The target is a SURP motif domain-containing protein from Bilateria, possibly a single domain of it, with this sequence: MPSIDVIQTPIEDGKLTTEEVPTTKPSIGIIYPPPEVRNIVDKTASFVARNGPEFENRIRQNEVNNPKFNFLQPTDAYHGYYQHKVEEFKQGRGTL

The starting design is a minibinder of 88 residues: SEAELNRLLKRAVRLLAERRPAARGVEVRFRYLTAEEQALLNPNGEPGFRVDMSTDDIEIRAIILMLAEMVEKGVLSERRIRRFLRQQ

The site on the target is mostly helical. It offers the hydrophobic side chains of Ile40, Phe47, Phe55, Ile59 and the loop residue Phe69, among polar and charged residues such as Lys43, Arg58, Asn62 and Glu63. The binder meets it chiefly with its third helix and second strand. All structures and outcomes here are computed rather than measured, and real binding may differ. Each mutant is compared with the template, the best design up to that point.

The first mutant combines V51L and L65P. The backbone of binder Val51, in the second strand, hydrogen bonds to target Asn62, while binder Leu65, in the third helix, rests against target Ile59 and Asn62. The pair is predicted to be very harmful, and no reliable binding arrangement emerges. A proline in mid-helix cannot donate a backbone hydrogen bond and probably distorts the helix, although the strand replacement may share the blame.

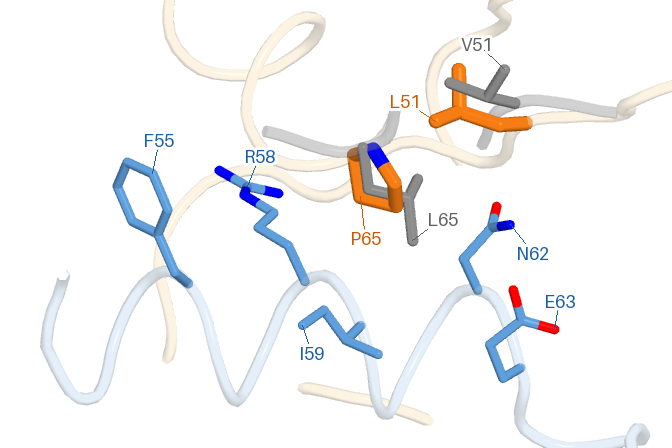
L65P and V51L near target Phe55, Ile59 and Asn62, with old side chains gray, new ones orange and target residues blue. Here and below, any dashes link polar atoms that lie close in one sampled model; the text follows the consensus of the predictions, so the two can differ.

Q88W replaces the binder's C-terminal glutamine, which hydrogen bonds to target Arg50. The mutant is predicted to bind about as well as the template. The tryptophan lies against target Phe47 and Arg50, so a polar contact has been traded for ring packing, apparently an even exchange.

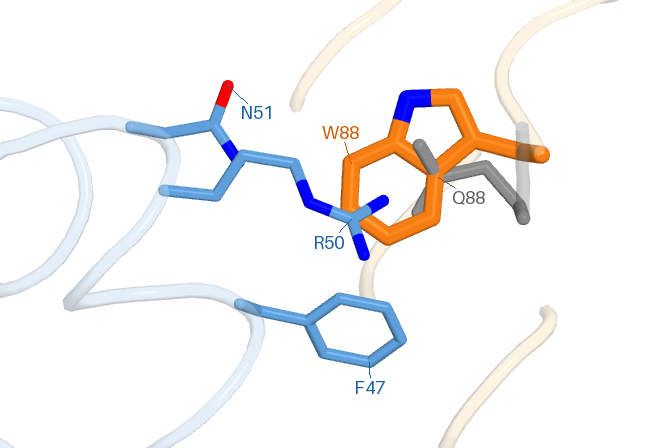
Q88W with target Phe47, Arg50 and Asn51.

Binder Met53, in the second strand, only grazes target Asn62. Its replacement M53Q is computed to be neutral. The glutamine finds no lasting partner. Elsewhere, binder Lys73 loses its salt bridge to target Glu54 and binder Glu69 moves clear of the same acid, so a lost attraction and a relieved repulsion may cancel.

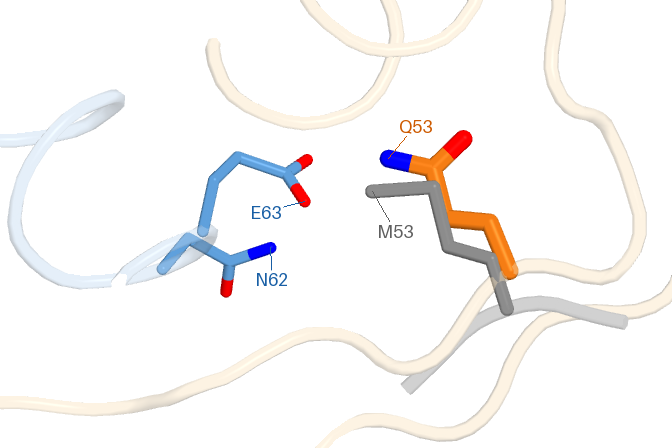
M53Q with target Asn62 and Glu63.

Q88R returns to the terminal glutamine and its hydrogen bond with target Arg50. It is predicted to be harmless, though no improvement. The arginine hydrogen bonds to target Asn51 but brings a positive charge close to target Arg50. With glutamine, tryptophan and arginine faring alike, the chain end seems to contribute little.

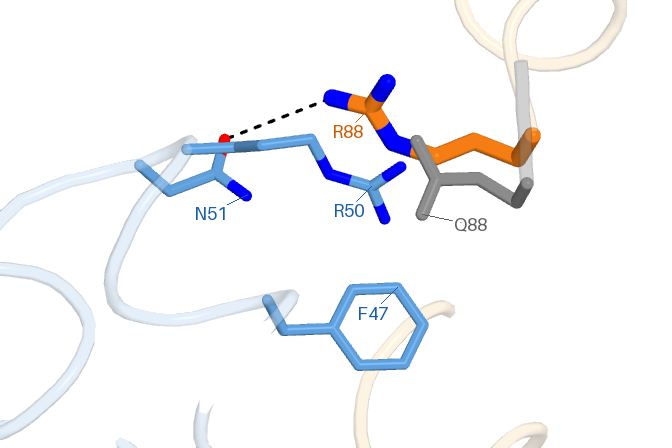
Q88R with target Phe47, Arg50 and Asn51.

In the second strand, F49E exchanges a binder ring that leans on target Arg58 for a carboxylate. This is expected to hurt badly, and the complex no longer takes a well-defined form. Glutamate might seem a natural partner for arginine, but it lacks the broad nonpolar face of phenylalanine. That face probably supports the arginine side chain and may also help hold the binder's own fold together.

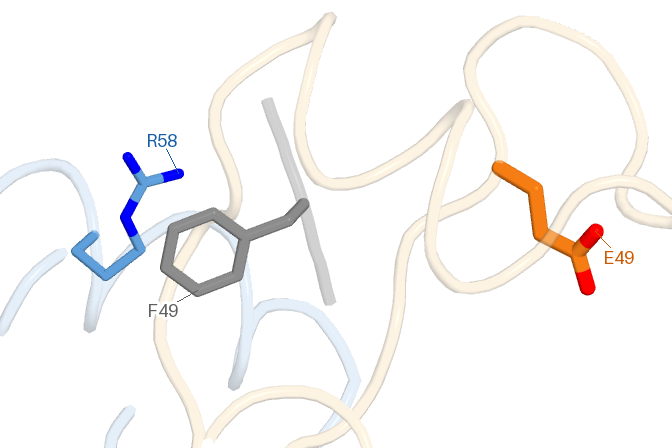
F49E, laid onto the template's pose, with target Arg58.

L8M alters a residue in the binder's first helix that has no regular contact with the target. The computed effect is negligible. Methionine, similarly hydrophobic, also stays off the interface, and a new contact between binder Leu33 and target Gln61 brings no evident benefit.

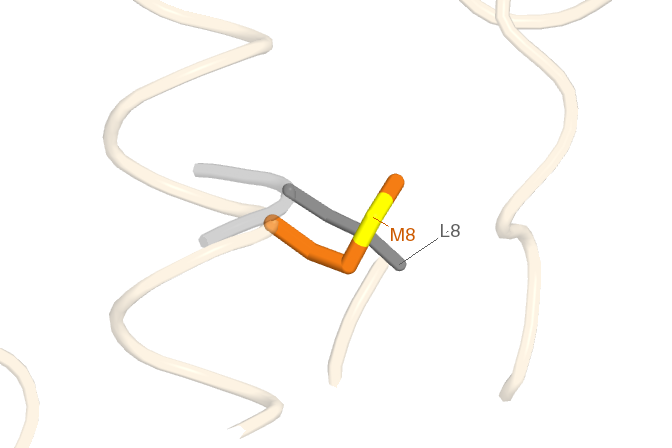
L8M, with no target residue near enough to be drawn.

D56K reverses the charge of a binder loop residue at the fringe of target Lys68. It is expected neither to help nor to hurt. The lysine does not engage the target, which may be why the reversal is tolerated. The hydrogen bond from binder Arg50 to the backbone of target Asn62 also disappears without apparent cost.

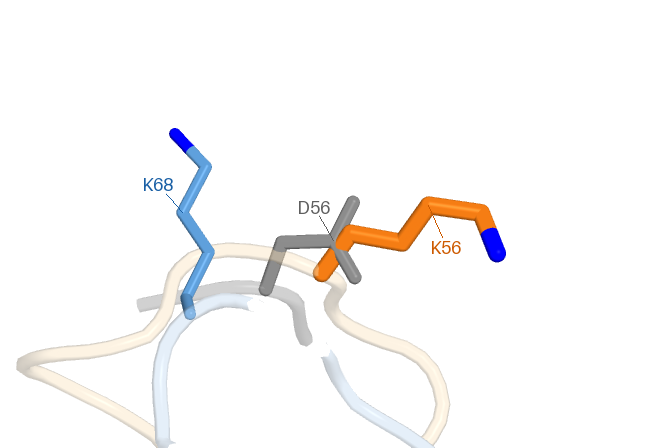
D56K with target Lys68.

R61L and I63R both fall in the binder's third helix, where Arg61 forms a salt bridge with target Glu63 and Ile63 just brushes target Phe47. Together they are predicted to destabilize the complex severely, leaving its geometry uncertain. Leucine cannot keep the salt bridge, and arginine puts a charge at a hydrophobic position that may face the binder's core. Either could account for the result.

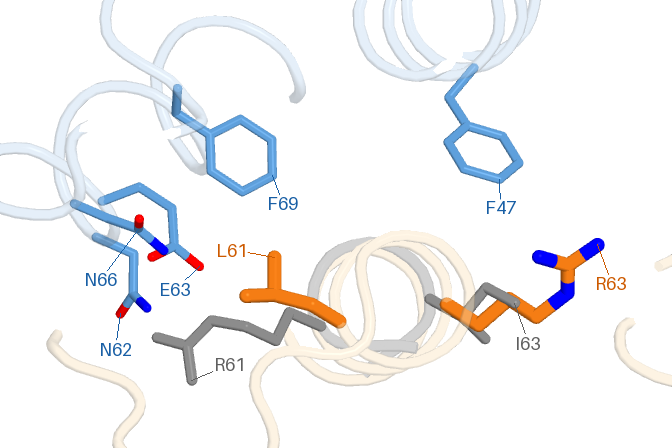
R61L and I63R, laid onto the template's pose, with target Phe47, Glu63 and Phe69.

The next mutant reverses two charges on the same helix, E59K and K73E. Binder Glu59 lies against target Phe47, and binder Lys73 pairs with target Glu54. This mutant is predicted to bind worse. Neither new residue holds on to the target. Repulsion is a plausible cause, since binder Lys59 would be near target Lys43 and binder Glu73 near target Glu54, but the two effects cannot be separated.

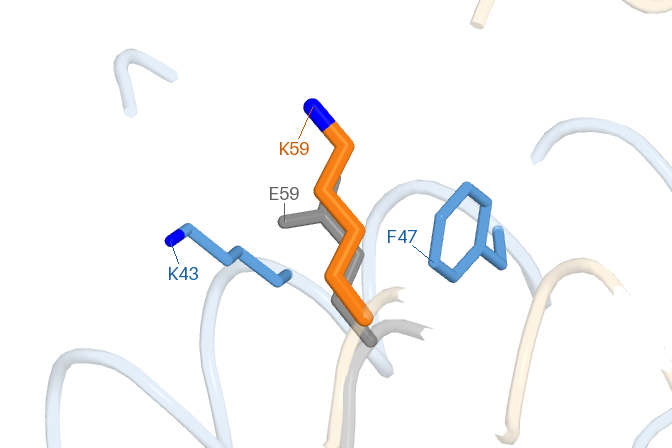
E59K with target Lys43 and Phe47.

N42G is paired with I58P. Binder Asn42 is a loop residue in marginal contact with target Gln61, and binder Ile58, at the start of the third helix, sits against target Ile40, Lys68 and Phe69. The combination is computed to be strongly favorable, and it becomes the template. The glycine makes no persistent contact, while the proline nestles against target Ile40, Lys43 and Phe69.

The binder also shifts on the site. Its Leu8 reaches target Phe55, its Arg11 hydrogen bonds to target Asn51, and its Glu37 meets target Asn65. Binder Glu69 moves away from the like charge of target Glu54, while binder Phe49 and Glu59 let go of target Arg58 and Phe47, respectively. Proline suits the first turn of a helix, where no backbone hydrogen bond donor is needed, and glycine may relax the loop. Either or both could underlie the gain.

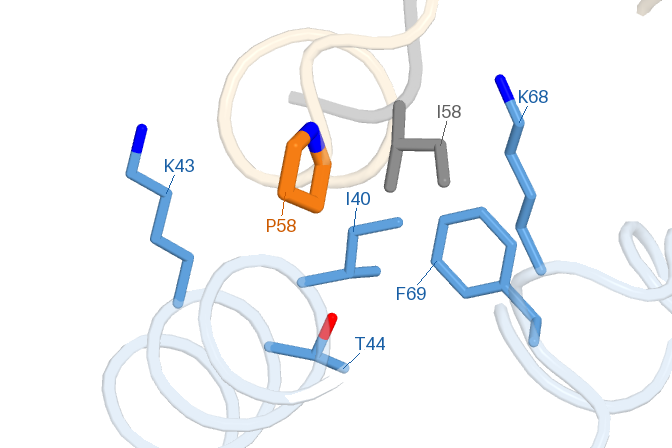
I58P with target Ile40, Lys43, Lys68 and Phe69.

On this template, R61E and L65D place two acids in the third helix. Binder Arg61 pairs with target Glu63 and touches target Phe69, and binder Leu65 contacts target Ile59 and Asn62. The computed outcome is highly unfavorable, with no dependable placement of the binder. Glutamate would face a like charge where there was a salt bridge, and aspartate would be pressed against a hydrophobic side chain. Both are likely to be costly.

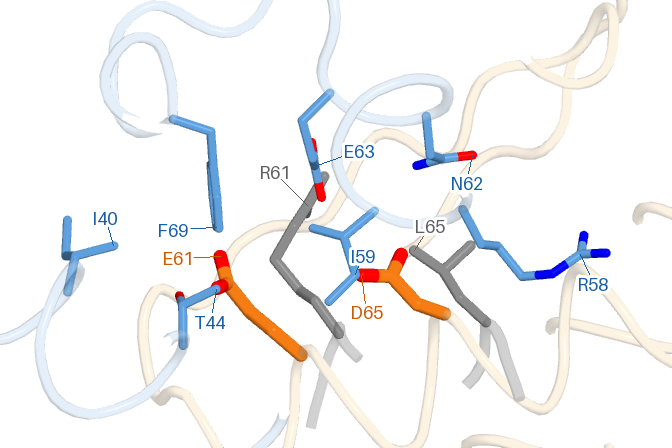
L65D and R61E, laid onto the template's pose, with target Ile59, Asn62, Glu63 and Phe69.

A62L enlarges a small side chain in the binder's third helix that faces target Phe47 and Ile59. The replacement is predicted to stabilize the complex and is carried forward in the template. Leucine keeps both contacts and extends to target Ile40, Lys43 and Thr44, which suggests that alanine left a largely nonpolar hollow underfilled.

The binder moves again. Its Phe49 returns to target Arg58 and the backbone of its Asp56 hydrogen bonds to target Lys68, although its Arg20 now approaches the like charge of target Lys43. The recently gained contacts of binder Leu8, Arg11 and Glu37 are lost, so they appear to be dispensable.

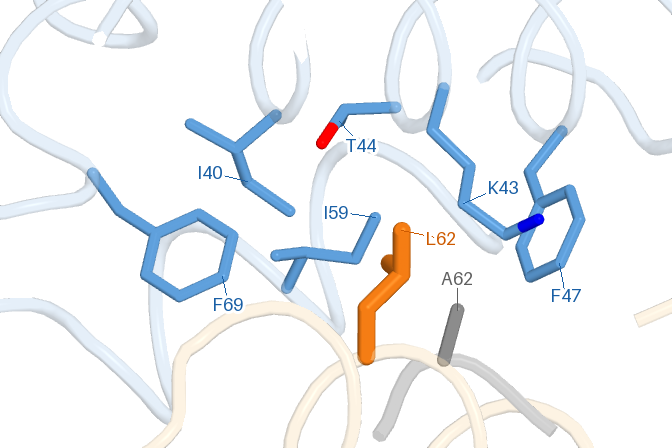
A62L with target Ile40, Lys43, Thr44, Phe47 and Ile59.

One helical turn along, M66Y replaces a binder methionine that touches target Phe47, Asn51 and Phe55. Predicted binding is essentially unchanged, and the template keeps methionine. Tyrosine holds the same neighbors and adds a hydrogen bond to target Asn51. However, binder Leu62 loses target Ile40, and binder Leu65 trades target Phe55 and Glu63 for Arg58. The bulkier ring may disturb nearby packing enough to offset its new bond.

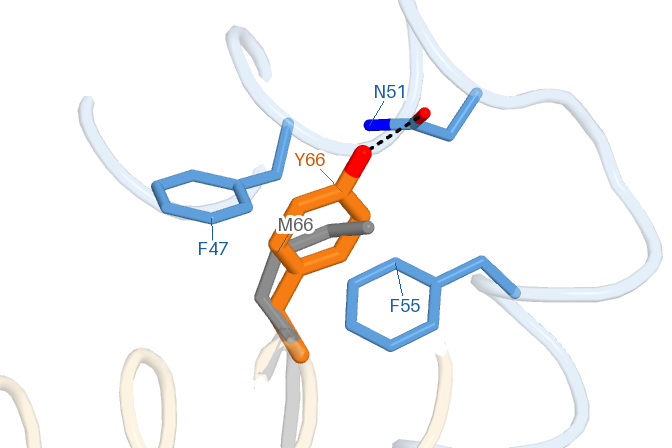
M66Y with target Phe47, Asn51 and Phe55.

V51I and L62S are made together. Binder Val51 provides the backbone hydrogen bond to target Asn62, and binder Leu62 occupies the hollow lined by target Ile40, Lys43, Thr44, Phe47 and Ile59. The mutant is predicted to bind far worse, with no convincing bound structure. A small polar serine would leave the hollow mostly empty and is the likelier cause. Still, the isoleucine is not tested alone, and its extra bulk could crowd the strand.

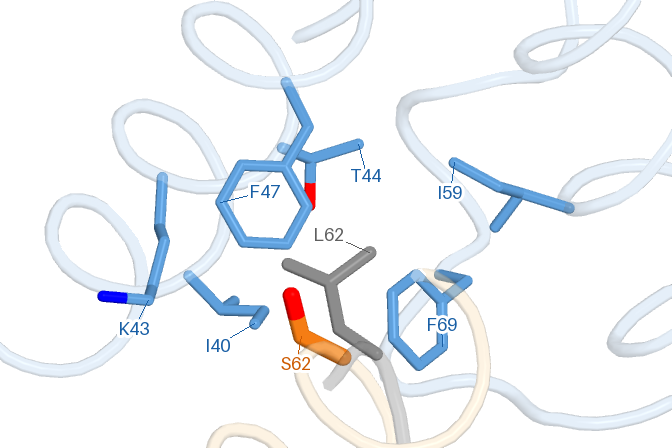
L62S, laid onto the template's pose, with target Ile40, Thr44, Phe47 and Ile59.

F49M and L65G change the binder ring beside target Arg58 and the binder leucine that now spans target Phe55, Ile59, Asn62 and Glu63. A large destabilization of the complex is predicted. The binder adopts a different orientation, in which neither new residue stays in touch with the target. Glycine removes the side chain and tends to weaken a helix, while methionine lacks a flat ring, so both may contribute.

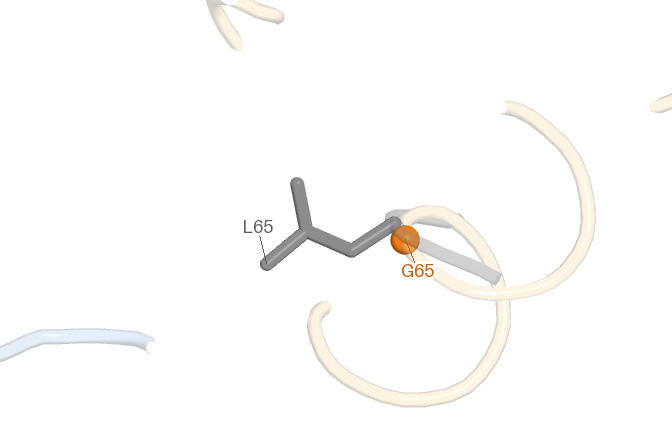
L65G, with the template binder laid onto the mutant's pose.

L41F and R50L involve two binder residues near target Gln61. Leu41, in the second helix, contacts that residue, and Arg50, in the second strand, hydrogen bonds to its backbone. The pair is predicted to be harmless but not helpful, and it is not kept. Phenylalanine preserves the contact, and the new leucine settles against target Gln61 and Asn62. This edge of the site seems to accept packing in place of a hydrogen bond.

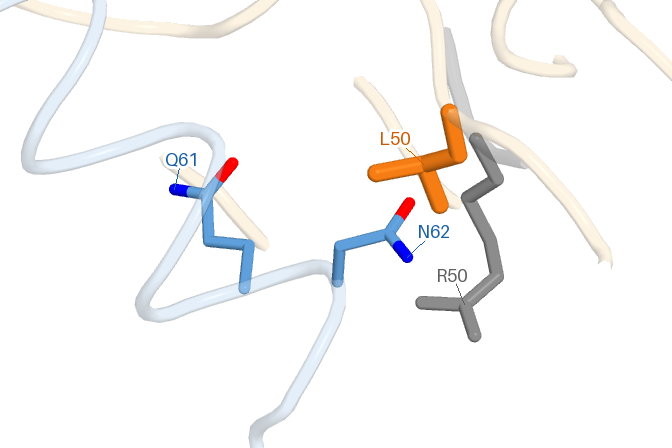
R50L with target Gln61 and Asn62.

The best design overall carries N42G, I58P and A62L, and is predicted to bind far better than the starting design, with a confidently modelled interface. Its sequence is: SEAELNRLLKRAVRLLAERRPAARGVEVRFRYLTAEEQALLGPNGEPGFRVDMSTDDPEIRLIILMLAEMVEKGVLSERRIRRFLRQQ

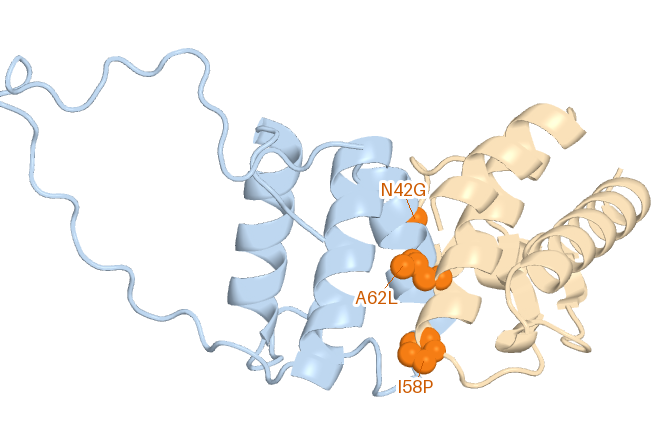
The final complex, with the target pale blue, the binder pale orange and the side chains that differ from the start as orange spheres.

For this target, the predictions favor a helix that lays a nonpolar stripe across the hydrophobic patch. At the binder's helix start, Pro58, introduced along with Gly42, meets target Ile40 and Phe69. Binder position 62 does better with leucine than alanine between target Ile40, Phe47 and Ile59. Binder Leu65 covers target Phe55 and Ile59, and position 66 takes a large residue, methionine or tyrosine, against target Phe47 and Phe55. Complementary charges flank this stripe, with binder Glu59, Arg61 and Glu69 pairing with target Lys43, Glu63 and Arg58, respectively. Alongside, the binder's strand supplies the Phe49 ring against target Arg58 and the Val51 backbone hydrogen bond to target Asn62.

The predictions argue against an acid at binder position 49. Less certainly, because these replacements come in pairs, they also disfavor serine at 62, proline, glycine or aspartate at 65, the loss of Arg61, and reversed charges at 59 and 73. Binder positions 8, 41, 50, 53, 56 and 88 tolerate the replacements tried, but offer no predicted gain.